# Side-chain swaps in an antibody Fv modelled against a DinB-like protein

The target was a DinB-like domain-containing protein from Bacillales, possibly a single domain of it.

Target sequence: MDRKDIFLEQLLACHNENNWFVSLQSALDGLTEEQASWKDTDATNSIWEIVNHLIFWNDRILKRFYGFAAQEQIKNNDDTFQNIRNLDWHATVAQIDTIMEKWQTALHNCDETKLALSQSAETEETWTSVLLNFTIHNAYHIGQVISIRKQQGSWEREHGVH

Starting Fv, with heavy (HC) and light (LC) chains each numbered sequentially: VH: QVQLVQSGAEVKKPGSSVKVSCKASGYTFIDYAIHWVRQAPGQGLEWMGEINTKDGKTDYNQRFKGRVTITADESTSTAYMELSSLRSEDTAVYYCARSFRGTGIGFDIWGQGTLVTVSS VL: DIVMTQTPLSLSVTPGQPASISCRSSQSLLSSDGYFQLHWYLQKPGQSPQLLIYEAVFQLSGVPDRFSGSGSGTDFTLKISRVEAEDVGVYYCMQSVQSPYTFGQGTKLEIK

Structure prediction before any mutation:
Amino acid sequence: MDRKDIFLEQLLACHNENNWFVSLQSALDGLTEEQASWKDTDATNSIWEIVNHLIFWNDRILKRFYGFAAQEQIKNNDDTFQNIRNLDWHATVAQIDTIMEKWQTALHNCDETKLALSQSAETEETWTSVLLNFTIHNAYHIGQVISIRKQQGSWEREHGVH
Amino acid sequence: QVQLVQSGAEVKKPGSSVKVSCKASGYTFIDYAIHWVRQAPGQGLEWMGEINTKDGKTDYNQRFKGRVTITADESTSTAYMELSSLRSEDTAVYYCARSFRGTGIGFDIWGQGTLVTVSS
Amino acid sequence: DIVMTQTPLSLSVTPGQPASISCRSSQSLLSSDGYFQLHWYLQKPGQSPQLLIYEAVFQLSGVPDRFSGSGSGTDFTLKISRVEAEDVGVYYCMQSVQSPYTFGQGTKLEIK
């Protein structure tokens, strides 16, 4: 099994193919705009803010993977949770779904040798290391989404896995 | 199934108008803009304009300069394109197509096309 | 208006061989979102156009992976790794970075 096949499997598990944990598609299924906006306290993030954060990082890393236009360094990670584009919830869900499908295309089409290369001339961090961390980051936040849904009462047992 | 179904073929005289319908099904109509594209016999594709189905805003190719009117009816999930002051060079197949509200995916679903023939 | 120029305008390919179609734009197709708004369509004989590749490099779901897109800025390429009989038709590139949206002239692909 090539490294890109491993990362494709991890990406699909995070996106829309339930495996050892619930994928993002299943985690967001059936949520209303009100439920997505819900916060336990003002100091916590809503599901919607977490999805904005996933959009930000998955999109930013994807552009780097293709070598598209240089991107500004971020000044504050908290800004990545904001709804910068003023999308409604339905459009936000469509956006992250589209970004995850773009990643499947990117991994399917890339040369395996690219994964051993550094992501830039200025770092030793390989694309292998980036993909390891970014897929774990997706799974981490999917777990947060599920936890919030259980806390707010919007999670049904039949959606779970063991 | 997601689909766009257009009204049937039309034969028109020069100087008249034609109105082509495009009925959407299988998806949330206001999530997608509707575009109109035409293809003269043996020729390439020409974008005519679009309508944002959520707010009704339109954008027209200035090549048609006031002859094209695009409308949408959310209650029936149907878009319309009306082309006025028809000329023989307007003989073409007219397609509707959707794009996600916002940019990025291109025209992922097309109608079957409507042949409009303009002859004396 | 952004001018889209395809080469070649006609292509005759032996089944199983690769094909490559070039599309050049008169100005950059980079959008504010950071993607290139360049899309590839196939119009099979007697059919409506169908989307193959969006934003230069992404296959639409359900499109065979023998179709791939590449390029940036003003220069873009559609490749078919192994041409099949069902790939016959006219291929169009289209820009959606600014109104009016414009298509290339088309590339007719035929089987030898």

All structures and binding effects described here were predicted by computation rather than measured.

## 1. LC F58E

The F58E swap in LC CDR-L2 was predicted to weaken binding and was not kept. LC Phe58 had rested against target Leu62, Tyr66, Lys102 and Thr105. With glutamate there, the Fv adopted a different pose, in which LC Glu58 formed a salt bridge with target Arg85. A carboxylate probably suited the original patch less well than a nonpolar ring.

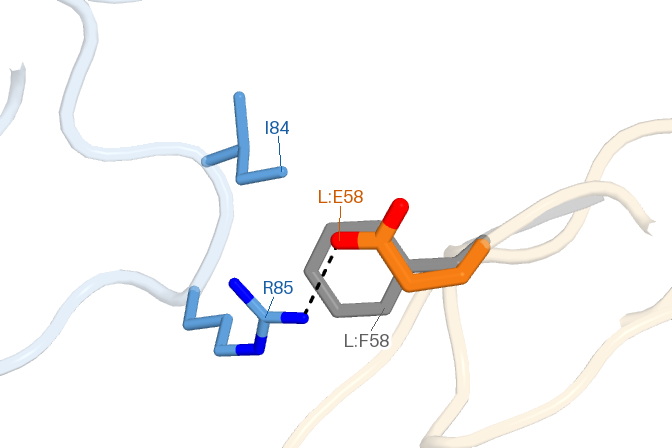
LC F58E near target Ile84 and Arg85, with the parent laid onto the new pose (old side chain gray, new orange, target residues blue). Dashes in these pictures mark polar contacts in a single prediction; some don't hold up in repeat predictions, and the text doesn't count them.

## 2. LC Y35A

With Y35A in LC CDR-L1, the Fv was far less likely to bind, by the model. LC Tyr35 had hydrogen-bonded to target Asp59 while lying against that residue, Leu62, Lys63 and Phe68. The mutant could not be placed reliably on the target and was discarded. Alanine lacks both the ring and the hydroxyl, so the swap probably removed an anchor.

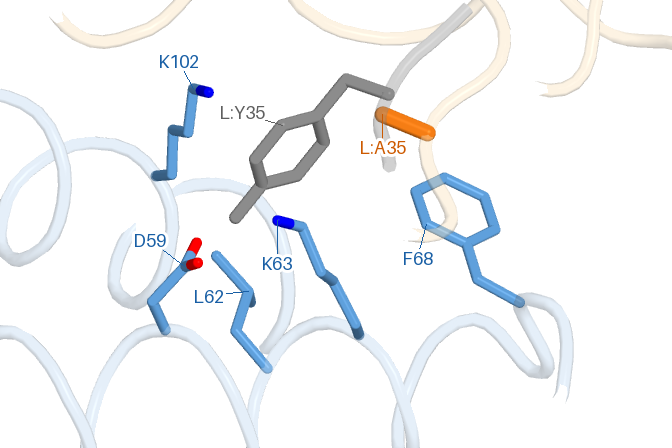
LC Y35A with target Asp59, Leu62, Lys63, Phe68 and Lys102.

## 3. LC G34L

LC G34L was predicted to strengthen binding, and this mutant became the parent sequence. The CDR-L1 glycine had only grazed target Lys63 and Phe68, whereas leucine settled against target Lys63, Ala69 and Gln71. This added packing may explain the gain, although other contacts shifted too. HC Phe100 reached target Ala91, HC Asp31 approached the like-charged target Asp88, and LC Tyr35 and Asp65 lost their packing with target Leu62 and His108, respectively.

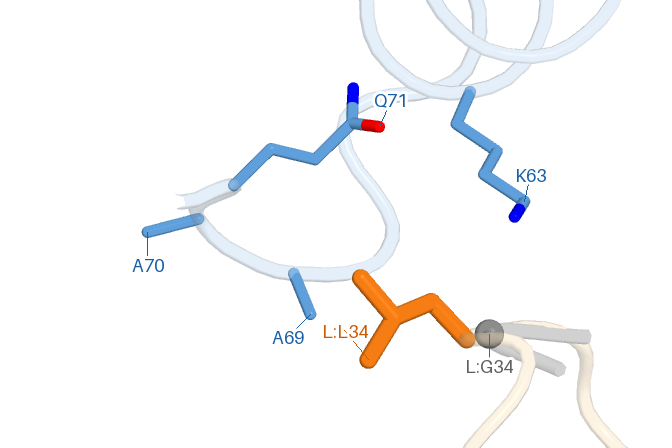
LC G34L with target Lys63, Ala69, Ala70 and Gln71.

## 4. LC S32E

Predicted binding was essentially unchanged by LC S32E, and the parent sequence was retained. Neither serine nor glutamate made a lasting target contact from this CDR-L1 position, so the added charge apparently had no partner.

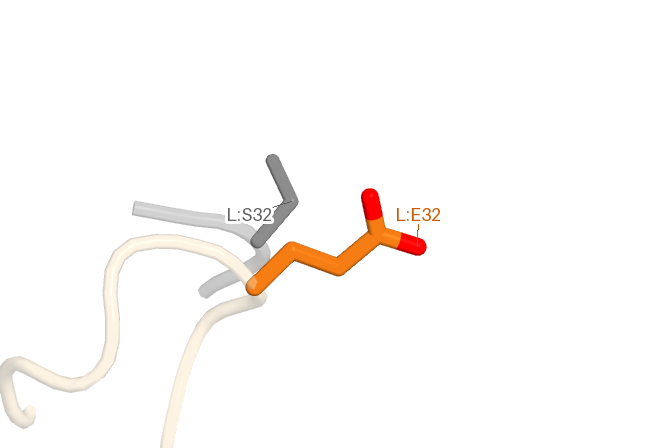
LC S32E, with no target residue near enough to be drawn.

## 5. HC F100R + LC D33E + LC L60F

The mutant carrying HC F100R + LC D33E + LC L60F was more likely to bind, by the model, and replaced the parent sequence. In CDR-H3, HC Arg100 kept the phenylalanine's contact with target Ala94 but not Ala91. LC Glu33 preserved the backbone hydrogen bond to target Lys63 and the salt bridge with target Arg85, and its longer side chain also packed against that arginine. LC position 60 had no stable contact before or after.

Elsewhere, HC Asp31, HC Thr103 and LC Tyr35 gained packing with target His90, Ala94 and Lys102, respectively. HC Asp31 no longer sat near target Asp88, and LC Val57 left target Phe68. No single swap could be credited.

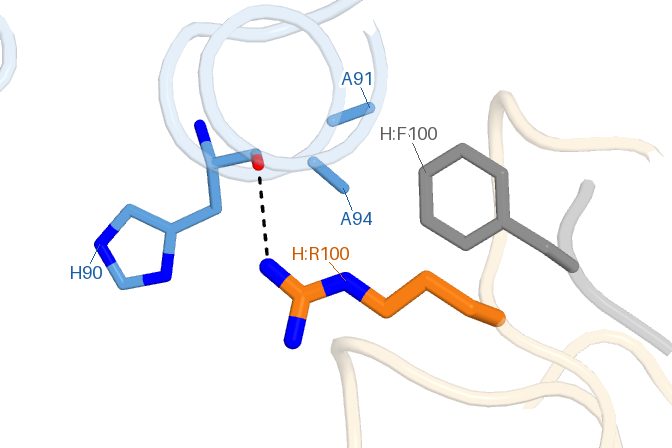
HC F100R with target His90, Ala91 and Ala94.

## 6. HC R101K + HC G102P

The CDR-H3 pair HC R101K + HC G102P was predicted to weaken binding greatly and was dropped. Although still positive, HC Lys101 did not reproduce the arginine's salt bridge with target Asp88. HC Pro102 touched target Leu87 but lacked the glycine's backbone hydrogen bond to target Arg85, and HC Ile105 came away from target Thr98. Proline restricts the backbone and may have reshaped the loop, but its effect was not isolated.

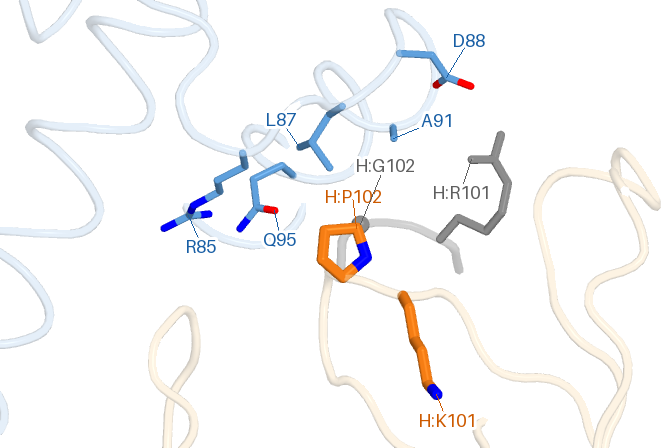
HC R101K + HC G102P with target Arg85, Leu87, Asp88, Ala91 and Gln95.

## 7. HC T103H + LC Y35K + LC F58S

By the model, HC T103H + LC Y35K + LC F58S left the Fv much less likely to bind. In the parent sequence, which was retained, HC Thr103 lay against target Ala94 and Thr98, while the LC rings together covered a patch including target Leu62, Tyr66, Phe68 and Lys102. No dependable pose emerged for the mutant. Losing both rings was a plausible cause, since replacing either alone had already been unfavorable.

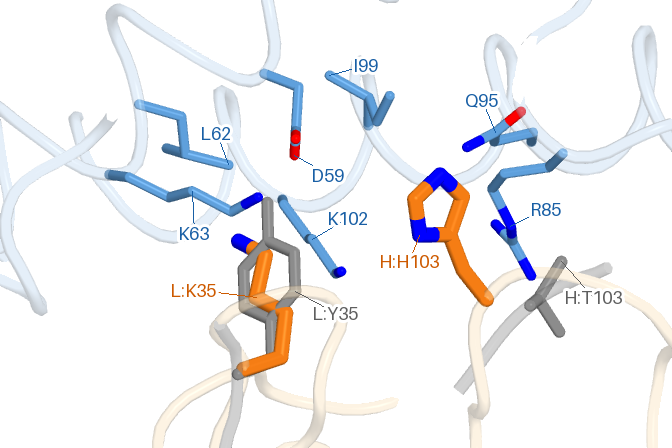
LC Y35K + HC T103H laid onto the earlier pose, with target residues including Asp59, Lys63, Gln95 and Lys102.

## 8. LC S32E + LC L34G

Together, LC S32E + LC L34G were predicted to strengthen binding, and both entered the parent sequence. LC Glu32 again found no steady partner. LC Leu34 had by now been packing against target Lys63 alone, and the restored glycine merely brushed target Lys63 and Phe68. These contacts did not explain the gain. Leucine's earlier advantage may have depended on the surrounding sequence.

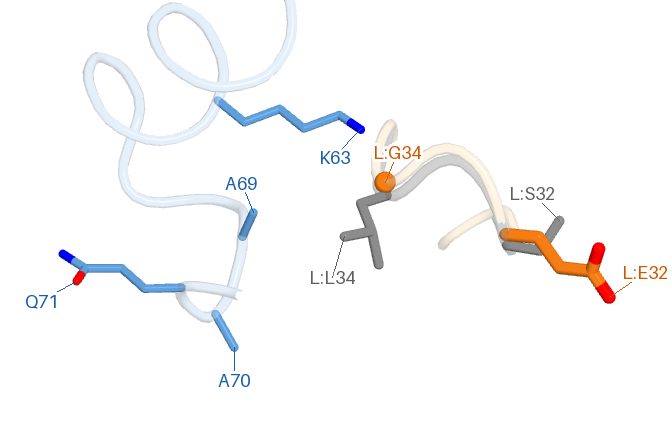
LC S32E + LC L34G with target Lys63, Ala69, Ala70 and Gln71.

## 9. HC K54I + HC G102H

HC K54I + HC G102H gave a mutant less likely to bind, by the model, and neither swap was kept. HC Lys54 in CDR-H2 had packed and formed a salt bridge with target Asp88, which isoleucine scarcely reached. HC His102 exchanged the backbone hydrogen bond to target Arg85 for contact with target Leu87 and Ala91, while HC Asp31 lost its packing against target His90. The new contacts apparently did not repay the lost polar ones.

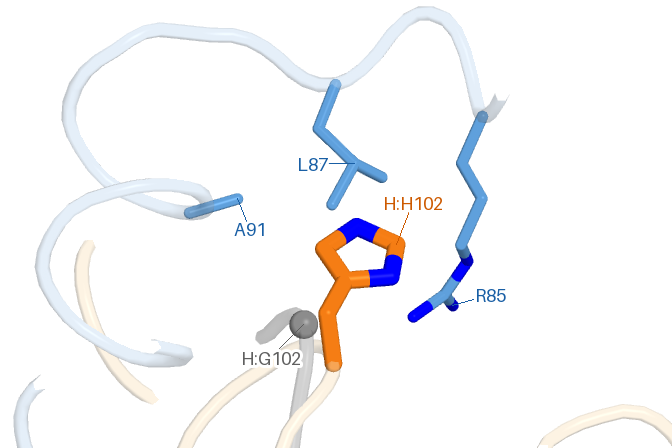
HC G102H with target Arg85, Leu87 and Ala91.

## 10. LC G34A + LC Y54S

Much weaker binding was predicted for LC G34A + LC Y54S, so the parent sequence stood. LC Ala34 met target Lys63 more fully than glycine had. In the framework, however, LC Ser54 lost the tyrosine's contact with target Lys102. An aromatic ring can cover the hydrocarbon stretch of a lysine, making its removal the likelier cause, although the swaps were not separated.

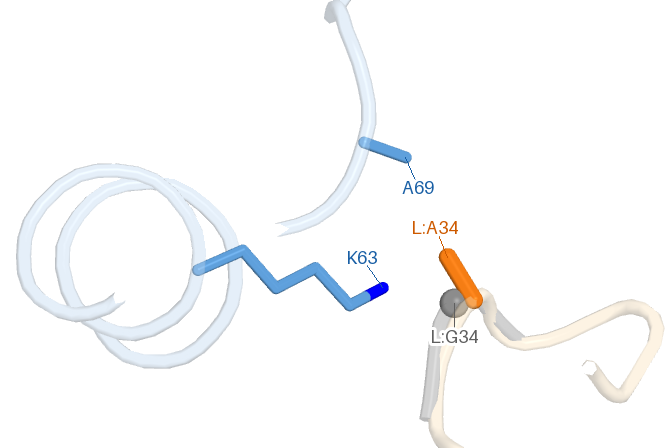
LC G34A with target Lys63 and Ala69.

## 11. LC Y35W

The LC Y35W mutant was about as likely to bind as the parent sequence, by the model, and was not adopted. Tryptophan kept the hydrogen bond to target Asp59 and the packing with target Leu62, Lys63 and Phe68. It gained target Tyr66 but no longer packed against target Asp59 or Lys102. This suggested that the site accepted either large aromatic side chain bearing a hydrogen-bond donor.

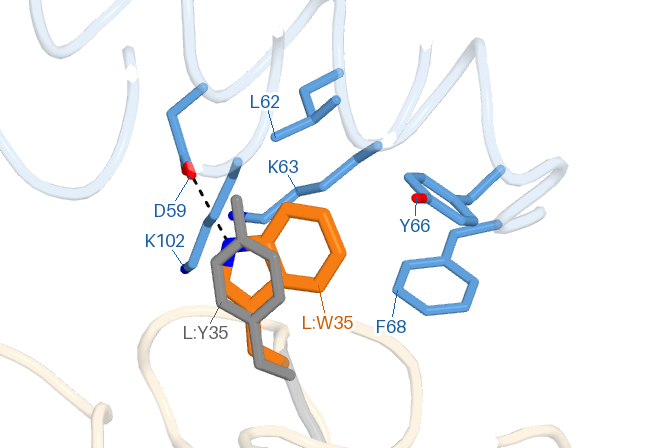
LC Y35W with target Asp59, Leu62, Lys63, Tyr66, Phe68 and Lys102.

## 12. LC E33Q + LC G34T

LC E33Q + LC G34T was predicted to weaken binding and was set aside. Neutral LC Gln33 only skimmed target Lys63 and Arg85, without the glutamate's backbone hydrogen bond or salt bridge. LC Thr34, like glycine, made little contact. HC Gly102 also lost its bond to target Arg85, suggesting that the glutamate had helped position this arginine for both chains.

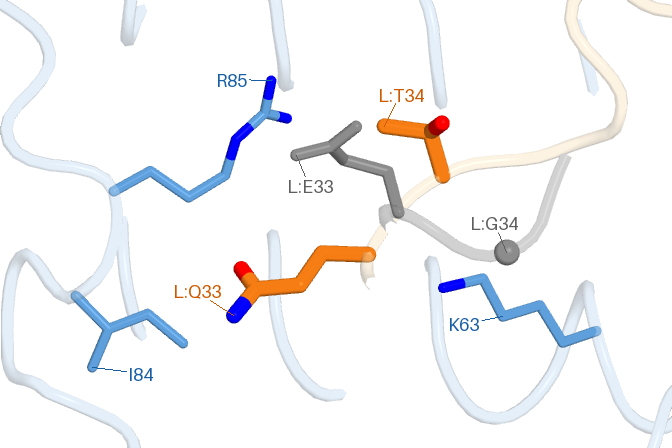
LC E33Q + LC G34T with target Lys63, Ile84 and Arg85.

## 13. HC D31F + LC F58I

With HC D31F + LC F58I, binding became far less likely, by the model, and the mutant was rejected. In CDR-H1, HC Phe31 still lay against target His90 but could not supply the aspartate's hydrogen bond. LC Ile58 retained the ring's partners, target Tyr66, Lys102 and Thr105, while LC Asp65 lost packing with target His108. The missing hydrogen bond, a poorer fit of the branched isoleucine, or both may have been responsible.

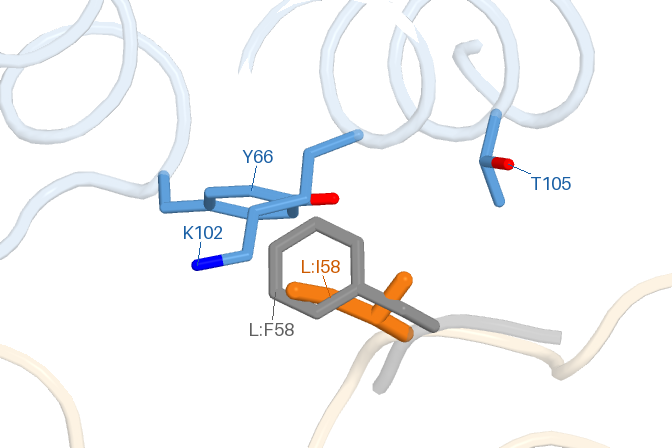
LC F58I with target Tyr66, Lys102 and Thr105.

## 14. HC D31P + HC R101S + HC T103N

The combination HC D31P + HC R101S + HC T103N was predicted to weaken binding sharply and was not carried forward. HC Pro31 touched target His90 without a hydrogen bond, HC Ser101 gave up the salt bridge with target Asp88, and HC Asn103 sat more loosely than threonine over target Ala94 and Thr98. HC Lys54 also lost packing with target Asp88. HC Arg100 traded contact with target Ala94 for a hydrogen bond to target Thr98, apparently too little to compensate.

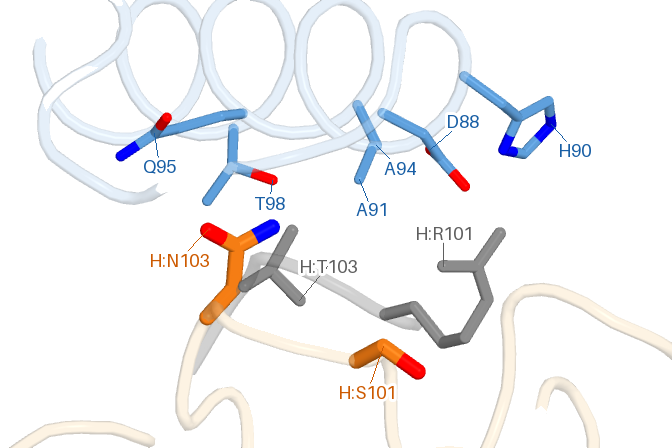
HC R101S + HC T103N with target residues including Asp88, Ala94, Gln95 and Thr98.

## 15. HC R101N + LC V57W + LC Q59Y

The model rated HC R101N + LC V57W + LC Q59Y less likely to bind, leaving the parent sequence in place. LC Trp57 added target Phe68 to the valine's contact with target Tyr66. LC Tyr59 lay against target Thr105 and His108 but forfeited the glutamine's hydrogen bond to target Asn109. Target Asp88 lost both its salt bridge from HC position 101 and its packing with HC Lys54. Extra aromatic surface seemingly did not offset these losses.

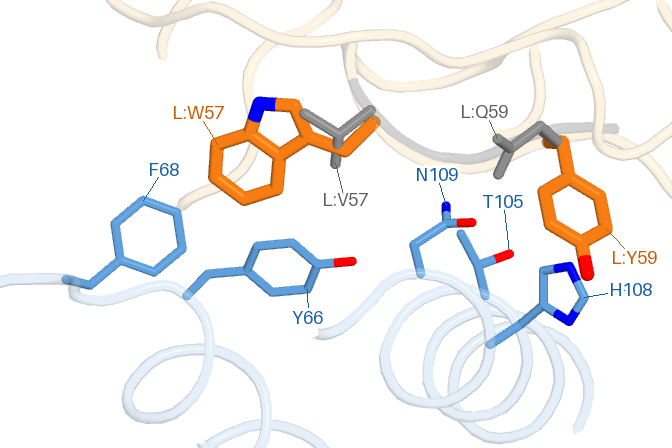
LC V57W + LC Q59Y with target Tyr66, Phe68, Thr105, His108 and Asn109.

## 16. HC G102Y + LC Y35K

A large weakening of binding was predicted for HC G102Y + LC Y35K, which was discarded. HC Tyr102 met target Leu87 and Ala91, and its backbone hydrogen bond moved from target Arg85 to Gln95. LC Lys35 formed a salt bridge with target Asp59, but left target Leu62 and Phe68 and brought a possibly repulsive charge near target Lys102. Losses extended to the hydrogen bond from HC Asp31 to target His90, and to the packing of HC Lys54 and LC Phe58 with target Asp88 and Thr105, respectively.

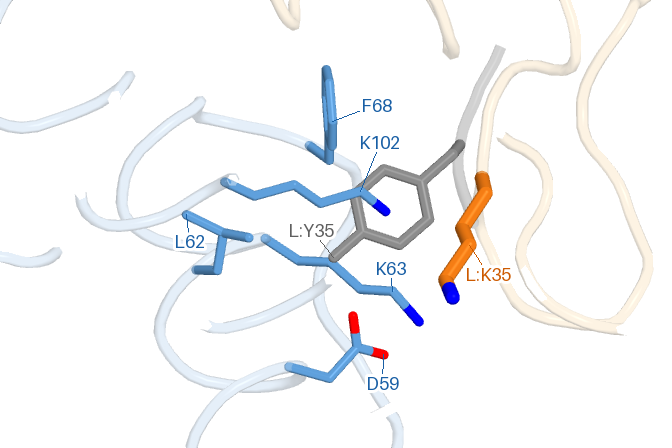
LC Y35K with target Asp59, Leu62, Lys63, Phe68 and Lys102.

## 17. HC D31N + LC E55Y

HC D31N + LC E55Y made the Fv much less likely to bind, by the model, and was not retained. Despite resembling aspartate in shape, HC Asn31 hardly contacted target His90. LC Tyr55 in CDR-L2 leaned against target Lys102 where glutamate had formed a salt bridge, and HC Gly102 lost its bond to target Arg85. Removing either carboxylate could have contributed.

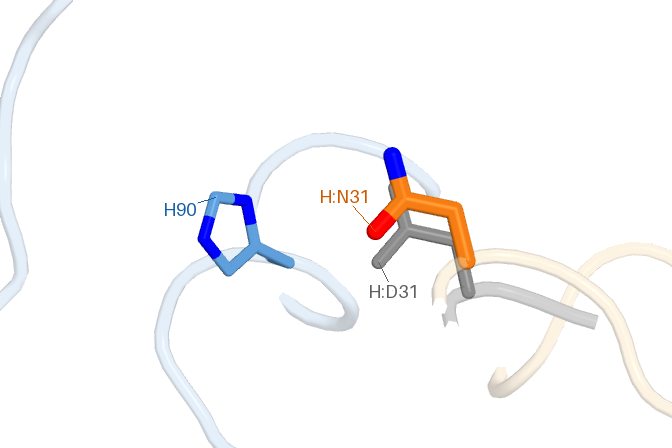
HC D31N with target His90.

## Final design and what the predictions favored

The best design was mutant 8, which differed from the start by HC F100R + LC S32E + LC D33E + LC L60F. By the model, it was far more likely to bind than the starting Fv, and its interface was predicted with confidence.

Final sequence: VH: QVQLVQSGAEVKKPGSSVKVSCKASGYTFIDYAIHWVRQAPGQGLEWMGEINTKDGKTDYNQRFKGRVTITADESTSTAYMELSSLRSEDTAVYYCARSRRGTGIGFDIWGQGTLVTVSS VL: DIVMTQTPLSLSVTPGQPASISCRSSQSLLSEEGYFQLHWYLQKPGQSPQLLIYEAVFQFSGVPDRFSGSGSGTDFTLKISRVEAEDVGVYYCMQSVQSPYTFGQGTKLEIK

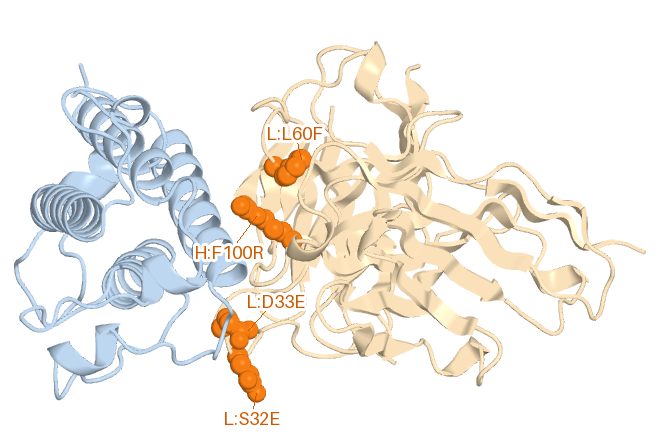
The whole final complex, with the target pale blue, the binder pale orange and side chains differing from the start as orange spheres.

The predictions favored aromatic LC side chains over the target surface around Leu62, Tyr66, Phe68 and Lys102. The clearest evidence, from single swaps, supported tyrosine or tryptophan at LC position 35, donating a hydrogen bond to target Asp59, and phenylalanine over glutamate at LC position 58. A combined swap also pointed to framework LC Tyr54.

The polar preferences were less certain because they came from combined swaps. The model favored acidic LC Glu33 and Glu55 opposite target Arg85 and Lys102, basic HC Lys54 and Arg101 around target Asp88, and HC Asp31 at target His90. Glycine at HC position 102 preserved a backbone bond to target Arg85 that every replacement lost. In the final complex, HC Arg100 also paired with target Asp97, HC Thr103 covered target Ala94 and Thr98, and LC Gln59 hydrogen-bonded to target Asn109.

The predictions argued against putting small or charged residues in place of the LC rings, and against trading salt bridges or hydrogen bonds for bulk.